# Fitting a minibinder to a DUF4864 protein

A binder for this site has to cover exposed hydrophobic side chains while accommodating the lysines and arginines around them. Burying a greasy surface is favorable, but stripping water from a charge is costly, and both happen within a small area.

The target is a DUF4864 domain-containing protein from Hyphomicrobiales: MWEVNMDNAASRRMFLMAAACLLATPLSAQETPDMTGAQSAIKGQLEAFLADDAKGAYAYAAPNIKRLFPTVERFMSMVEQGYQPVRRPSSYSFGQSIPMAGDTVLQEVLLVDGDGKGWKAIYRMQRQPDGTWKIAGVSLKAADLPTA

The starting design is an 85-residue minibinder: MDIEKLGNYDEEEKAAIYAMDATQDMQEEFEAEVAELEEEGKATKEEKQKVYDKLSKKYMKKMPKPLQRKKLPEFLMFILHPLLQ

A model of the two together, with the target as the first chain:
């Protein structure tokens, strides 16, 4: 039987929810207008987190995440316990996008937290039947981001 | 999941991507089995735990060997523990 006690912060950082957006034609790599709905959803959630709009951030969670964290309060508690780089990023940029089966995209996001530390997130994005994109999972790992 | 598309990620990152996919699959299977128990009036805490343990073993056996050594089952238990409440 697997142990369910998860006091290990590193374990929680492997699973995270977050959002940002991709709209309009890109003019620069970091702040490009949305080219895909998945990036736009990621941007939207990150902006909601920074605006302290917990309900807005929760709206970007996919149905499977909402079933695991069925209230805004439980969702926000999970984010605040282990995902501060997503909760309050100082900056972010989009990296590699990889389309997968099942209306799924893996989207890399390079984040800098409020202490200047770099992180690499991988978002599991799912396109919904209505054509919108939601966040179905996130892994988060400390990273030495390129300075150039 | 086509792991070969993930060539730019290191082994820890690949394990996390696989774990995210497996976690969603396990969650859906757990919810379906519990719904059957609920329809039969058998959805006790003990019966849900048995489903959880069975599915944890099932999804652990599907993990690539490197993923099994990285405590990914512990991540699955952490993420899916809310389903037992």
């Amino acid at each position: 039987m697997w142990e369910v006690n998860m006091d290990n912060a590193a374990s929680r950082r492997m699973f995270l929810m977050a959002a940002a957006c991709l709209l309009a034609t890109p003019l620069s790599a970091q702040e490009t207008p949305d080219m895909t709905g998945a990036q736009s959803a990621i941007k939207g959630q990150l902006e909601a987190f920074l605006a302290d709009d917990a309900k807005g951030a929760y709206a970007y969670a996919a149905p499977n995440i909402k079933r695991l964290f069925p209230t805004v309060e439980r969702f926000m508690s999970m984010v605040e316990q282990g995902y501060q780089p997503v909760r309050r990023p100082s900056s972010y940029s989009f990296g590699q996008s990889i389309p997968m089966a099942g209306d799924t995209v893996l989207q890399e996001v390079l984040l800098v937290d409020g202490d200047g530390k770099g992180w690499k997130a991988i978002y599991r994005m799912q396109r919904q039947p209505d054509g919108t994109w939601k966040i179905a999972g996130v892994s988060l790992k400390a990273a030495d981001l390129p300075t150039a | 999941m086509d792991i070969e598309k993930l060539g730019n990620y290191d082994e820890e990152e690949k394990a996390a991507i696989y774990a995210m996919d497996a976690t969603q699959d396990m969650q859906e299977e757990f919810e379906a089995e519990v719904a059957e128990l609920e329809e039969e009036g058998k959805a006790t805490k003990e019966e849900k735990q048995k489903v959880y343990d069975k599915l944890s073993k099932k999804y652990m056996k599907k993990m690539p060997k490197p993923l099994q050594r990285k405590k990914l089952p512990e991540f699955l238990m952490f993420i899916l523990h809310p389903l037992l409440q």

All structures and effects on binding here are computed, so they are informed guesses rather than measurements.

The binder's first helix runs from the target's strands, around Ile122, to a helical patch bearing Asn64, Arg67 and Leu68. Its opening loop and third helix add contacts on either side. Mutations are always in the binder, and each candidate is built on and compared with the best so far, the working design.

## The helical patch and the third helix

What happens to affinity when Pro66Tyr is introduced? Prediction: it falls. Neither residue at this third-helix position keeps a steady contact with the target, so the contacts offer no explanation. Proline may help set the local backbone shape.

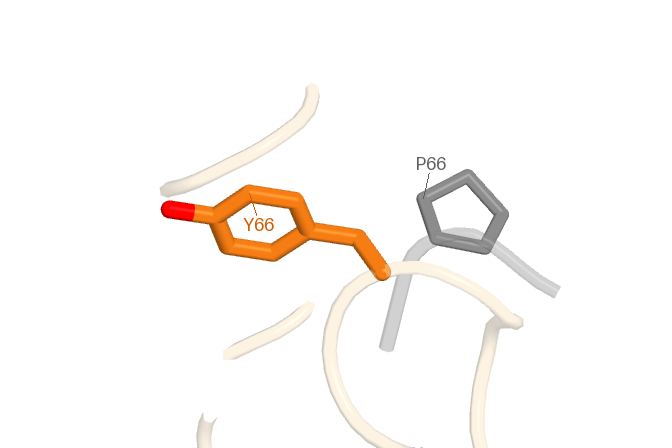
Pro66Tyr, with the old binder laid onto the new pose and no target residue near enough to draw; close-ups show old side chains in gray, new ones in orange and target residues in blue. These views use one predicted model apiece and draw its polar contacts as dashes; some don't hold up in repeat predictions, and the text doesn't count them.

Can Glu31Asn out-bind the working design? Prediction: no, it falls far short. Glu31 packs against the target's Arg67 and forms a salt bridge with it, whereas the variant has no reliable pose. Asparagine is shorter and neutral, so lost reach or lost charge could be responsible.

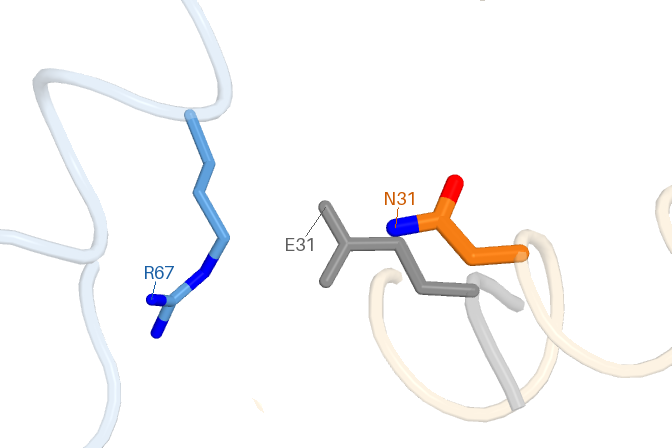
Glu31Asn with target Arg67.

What does Ala19Ile + Glu28Phe + Phe75Val + Ile79Met do to binding? Prediction: it impairs it. Met79 packs on the target's Leu68, which Ile79 only grazed, but the pose shifts and the binder's Gln24 loses its packing on target Asn64. The other new side chains make no steady contact, and the blame cannot be assigned.

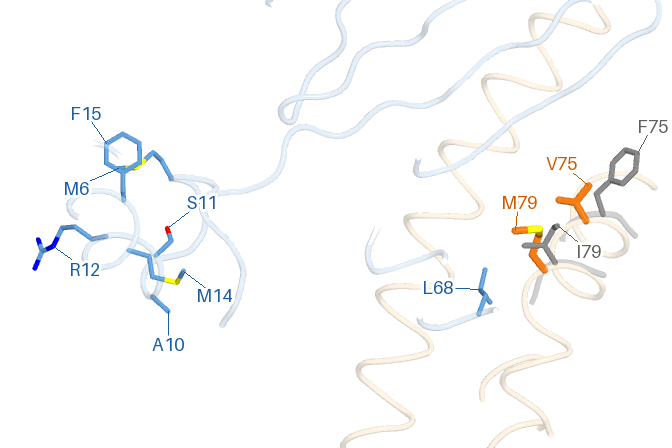
Ile79Met and Phe75Val with target residues including Met14, Phe15 and Leu68.

## The opening loop

How does affinity respond to Tyr9Phe + Asp25Asn + Ser56Ile + His81Lys? Prediction: it rises, and this becomes the working design. Phe9 keeps tyrosine's packing on target Ile98 and Ile122 and adds Gln96. As the pose shifts, binder Gln27 gains a hydrogen bond to target Asn64, and binder Ile79 settles on target Leu68. Only position 9 of the four touches the target steadily, but this candidate cannot apportion credit.

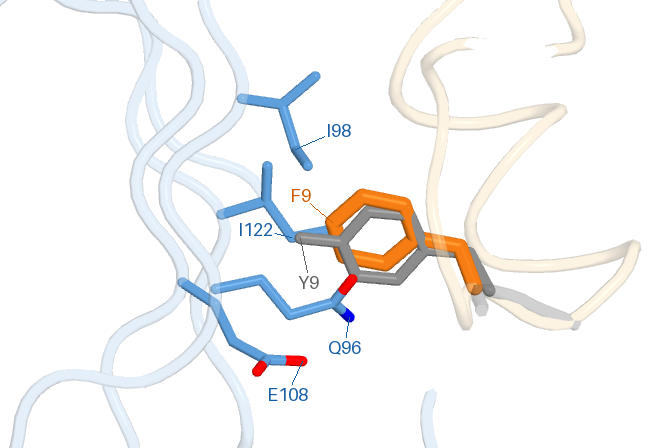
Tyr9Phe with target Gln96, Ile98, Glu108 and Ile122.

Can Asn8Gly beat the new working design? Prediction: no, it is far weaker. Asn8 packs on the target's Gln96 and hydrogen-bonds to it through the backbone. The variant adopts a different pose, with Gly8 merely brushing target Arg124. Glycine removes the packing side chain and probably loosens the loop.

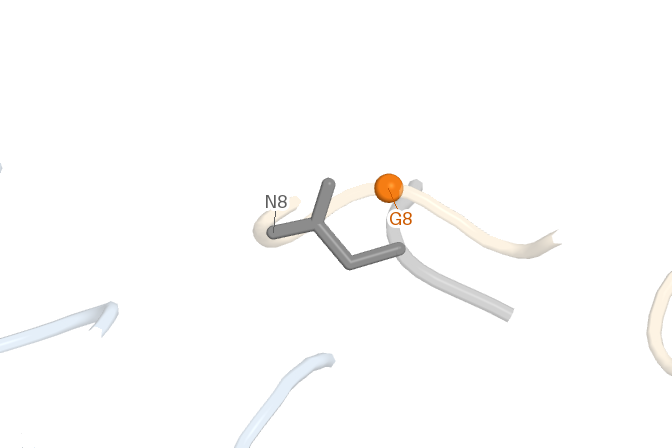
Asn8Gly, with the old binder laid onto the new pose and no target residue near enough to draw.

## The first helix and its neighbors

What does Glu13Arg + Gln27Lys + Lys81Arg + Pro82Ala do to binding? Prediction: it impairs it severely, leaving no trustworthy pose. Glu13 forms salt bridges with target Lys120 and Lys141, so arginine would bring like charges together. Gln27's hydrogen bonds to target Asn64 are also at stake, so charge reversal is only one suspect.

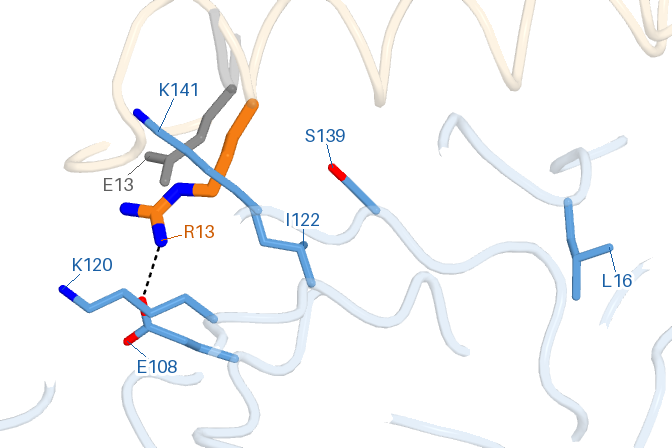
Glu13Arg with target residues including Glu108, Lys120, Ile122 and Lys141.

What happens to affinity with Glu28Asp? Prediction: it falls. Glu28 just reaches the target's Arg67, while the shorter aspartate makes no steady contact. The pose shifts, bringing binder Leu6 onto target Met100 but costing Gln27 a hydrogen bond to target Asn64. Aspartate's weaker preference for helices may contribute.

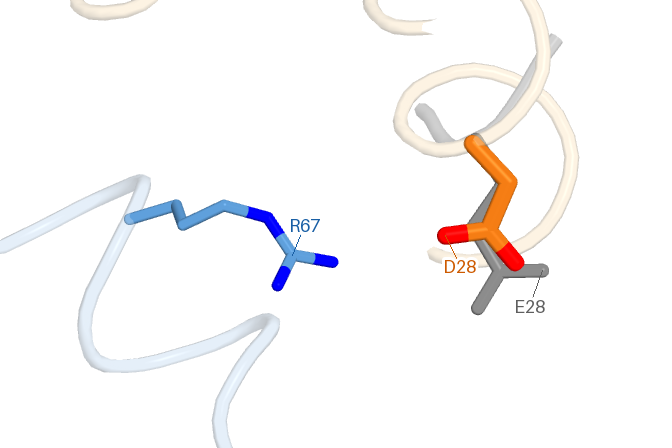
Glu28Asp with target Arg67.

Can Asp10Ala + Gln24Leu + Gln27Phe + Glu31Asn out-bind the working design? Prediction: no, it trails badly, with no convincing placement. The original residues supply salt bridges to target Lys141 and Arg67 and hydrogen bonds to Arg124, Gln126 and Asn64. Stranding these polar partners is probably costly, although Glu31Asn was already very damaging alone.

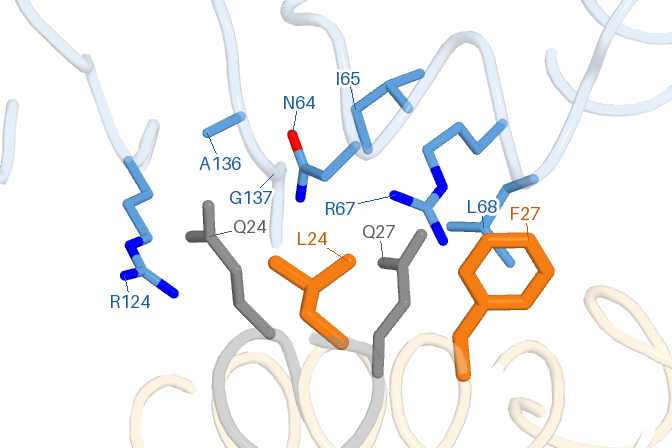
Gln24Leu and Gln27Phe with target residues including Asn64, Arg67, Leu68 and Arg124.

How does Glu12Gln + Glu13Leu + Glu28Tyr + Phe78Tyr affect binding? Prediction: it weakens it greatly, and the pose becomes uncertain. Three acidic side chains disappear together. Glu13 seems the likeliest loss, since leucine cannot pair with the target's lysines and the other replaced residues make only glancing contact.

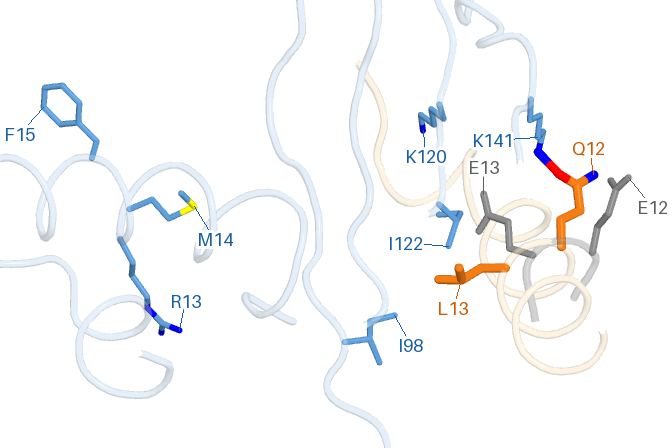
Glu13Leu and Glu12Gln with target residues including Lys120, Ile122 and Lys141.

Where does affinity go with Met20Ile + Glu28Asp + Phe78Gln + Lys81Thr? Prediction: sharply down, with no dependable pose. Met20 lies across target Ile122, Gly137, Val138 and Ser139. Branched isoleucine may fit this surface less well than flexible methionine, but the candidate also includes the unfavorable Glu28Asp.

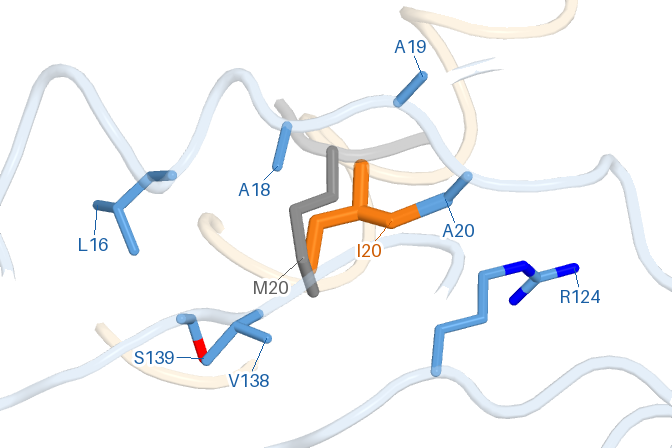
Met20Ile with target residues including Arg124, Val138 and Ser139.

Can Asp10Asn + Gln27Leu + Pro82Ile + Leu83Phe overtake the working design? Prediction: no, it falls far behind and cannot be placed reliably. Asn10 lacks the charge that paired with target Lys141, and Leu27 has no amide for target Asn64. Both binder residues at 82 and 83, beside target Leu68, also change, so the cause stays open.

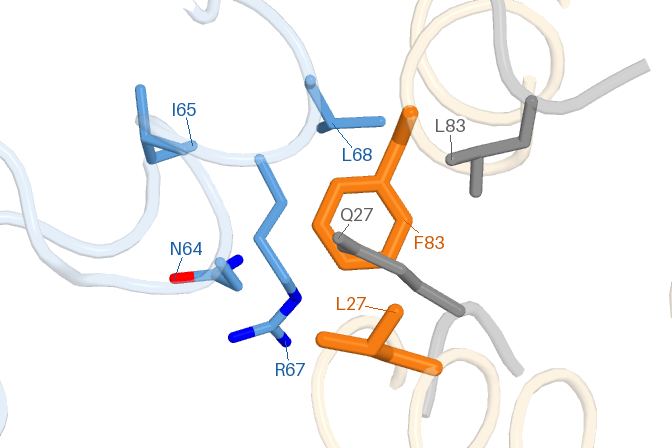
Gln27Leu and Leu83Phe with target Asn64, Ile65, Arg67 and Leu68, the variant laid onto the earlier pose.

What does Glu31Leu do to binding? Prediction: it leaves it about unchanged, and Glu31 stays. Leucine gives up the salt bridge but still packs on the target's Arg67. In the shifted pose, binder Gln27 trades some contact with target Asn64 and Leu68 for packing and a hydrogen bond with Arg67. Binder Leu83 leaves Leu68, while Leu6 meets target Met100.

The salt bridge therefore looks dispensable. Glutamate and leucine both offer nonpolar surface to arginine's long side chain, which may be where asparagine falls short.

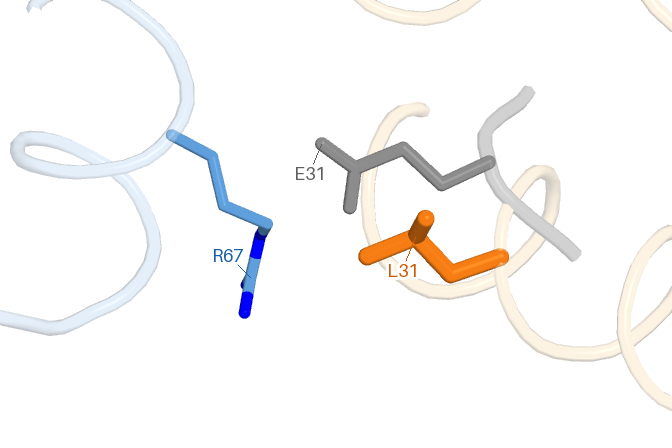
Glu31Leu with target Arg67.

What happens to affinity with Glu12Leu + Met20Tyr + Lys71Thr + Glu74Trp? Prediction: it drops steeply, and no credible pose emerges. Of the replaced residues, only Met20 packs firmly on the target. A rigid tyrosine ring may crowd the surface around target Gly137, though that mutation is not tested alone.

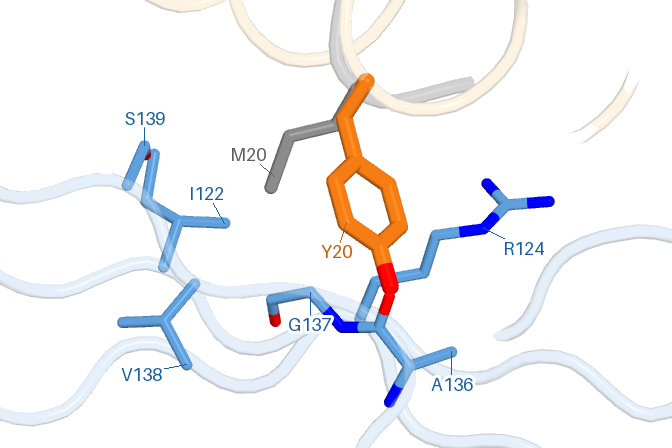
Met20Tyr with target Ile122, Arg124 and Ala136 through Ser139, the variant laid onto the earlier pose.

## Around the third helix

Can Pro64Lys out-bind the working design? Prediction: yes, it can, and it is carried forward. Neither residue at this loop position holds a steady target contact. The pose shifts, however: binder Phe78 now packs on target Gln81 and Gly82, and binder Pro82 on target Phe69, while binder Ile79 leaves Leu68. Removing proline's constraint may let the third helix seat better.

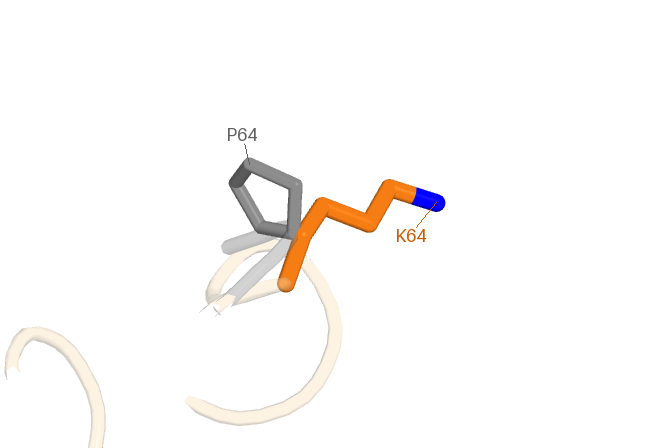
Pro64Lys, with no target residue near enough to draw.

What does Met20Asp + Gln27Thr + Phe75Ser + Phe78Ile do to binding? Prediction: it damages it heavily, leaving the pose unresolved. Aspartate puts a charge where methionine packed, and threonine shortens the reach toward target Asn64. Also gone are the rings that rested on target Ser139 (Phe75) and on Met78, Gln81, Gly82 and Tyr83 (Phe78). Any of these changes could matter.

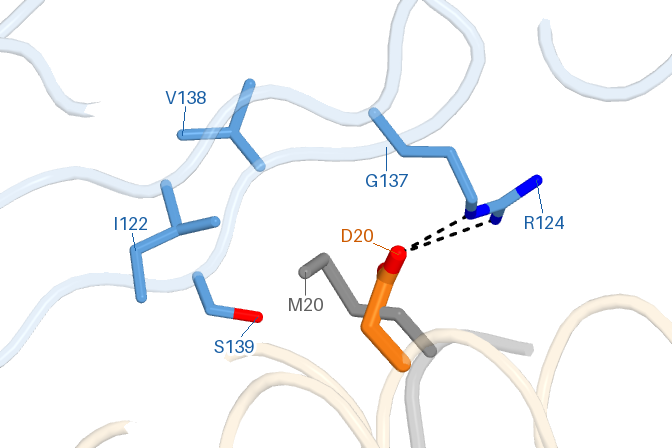
Met20Asp with target Ile122, Arg124, Gly137, Val138 and Ser139.

## The target's strands

What happens to affinity when Asn8Gly enters this working design? Prediction: it plunges, as before. The packing and backbone hydrogen bond with target Gln96 give way to a different pose and a faint touch on Arg124. The reseated third helix apparently cannot compensate.

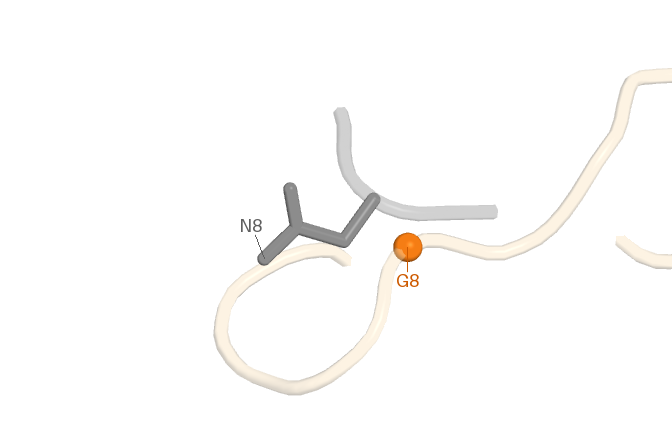
Asn8Gly, with the old binder laid onto the new pose and no target residue close enough to show.

Can the reversion Phe9Tyr do better than the working design? Prediction: no, it falls short. Tyrosine retains target Gln96, Ile98 and Ile122 but loses phenylalanine's packing on Glu108, and binder Asn8 loses its backbone hydrogen bond. This isolates a preference for Phe9, perhaps because the extra hydroxyl nudges the loop out of place.

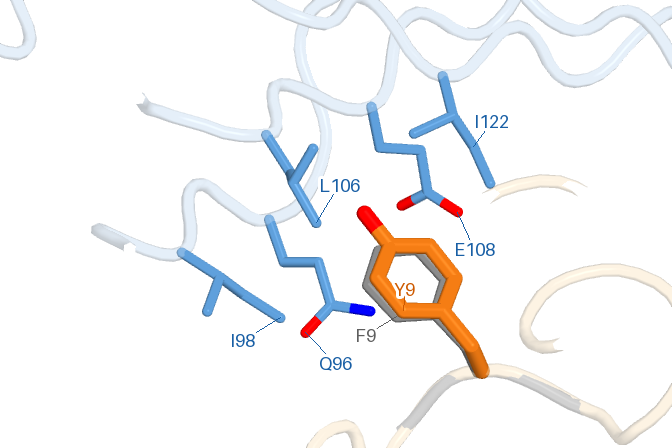
Phe9Tyr with target Gln96, Ile98, Leu106, Glu108 and Ile122.

What does Glu13Trp do to binding? Prediction: it impairs it greatly. Tryptophan packs broadly, on target Lys120 through Ile122 and Ser139 through Lys141, but forfeits the salt bridges. Binder Asn8 also loses its backbone hydrogen bond, and Glu12 its packing on Lys141. Pairing with the lysines seems worth more than added bulk, even though Glu13 sits near the target's like-charged Glu108.

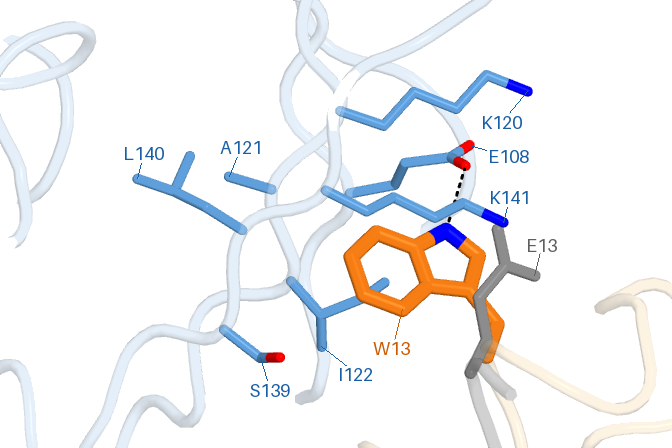
Glu13Trp with target residues including Glu108, Lys120, Ile122 and Lys141.

## What this target wants

The best design carries Tyr9Phe + Asp25Asn + Ser56Ile + Pro64Lys + His81Lys. It has a confidently modelled interface and is predicted to bind far better than the start.

Its sequence is: MDIEKLGNFDEEEKAAIYAMDATQNMQEEFEAEVAELEEEGKATKEEKQKVYDKLIKKYMKKMKKPLQRKKLPEFLMFILKPLLQ

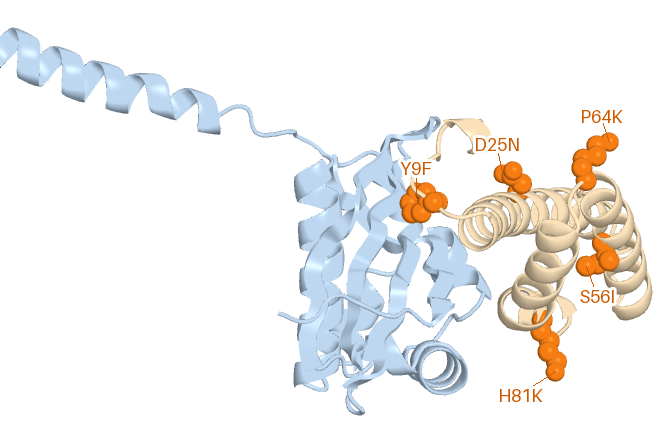
The final complex, with the target pale blue, the binder pale orange and side chains that differ from the start as orange spheres.

On the target's strands, the predictions favor binder Asn8 against Gln96, Phe9 against Ile98 and Ile122, and an acidic Glu13 between Lys120 and Lys141. At the helical patch, they favor a binder residue 31 that can pack on Arg67, either glutamate or leucine, and glutamate over aspartate at 28. Lysine is preferred to proline at binder position 64, apparently by helping Phe78 and Pro82 reach the target.

The binder's flexible Met20, the charge of Asp10 and the amides of Gln24 and Gln27 also look worth keeping, though they change only in combinations. The predictions argue against glycine at 8, tyrosine at 9 or 66, tryptophan at 13 and asparagine at 31, and more broadly against trading several polar partners for hydrophobic bulk at once.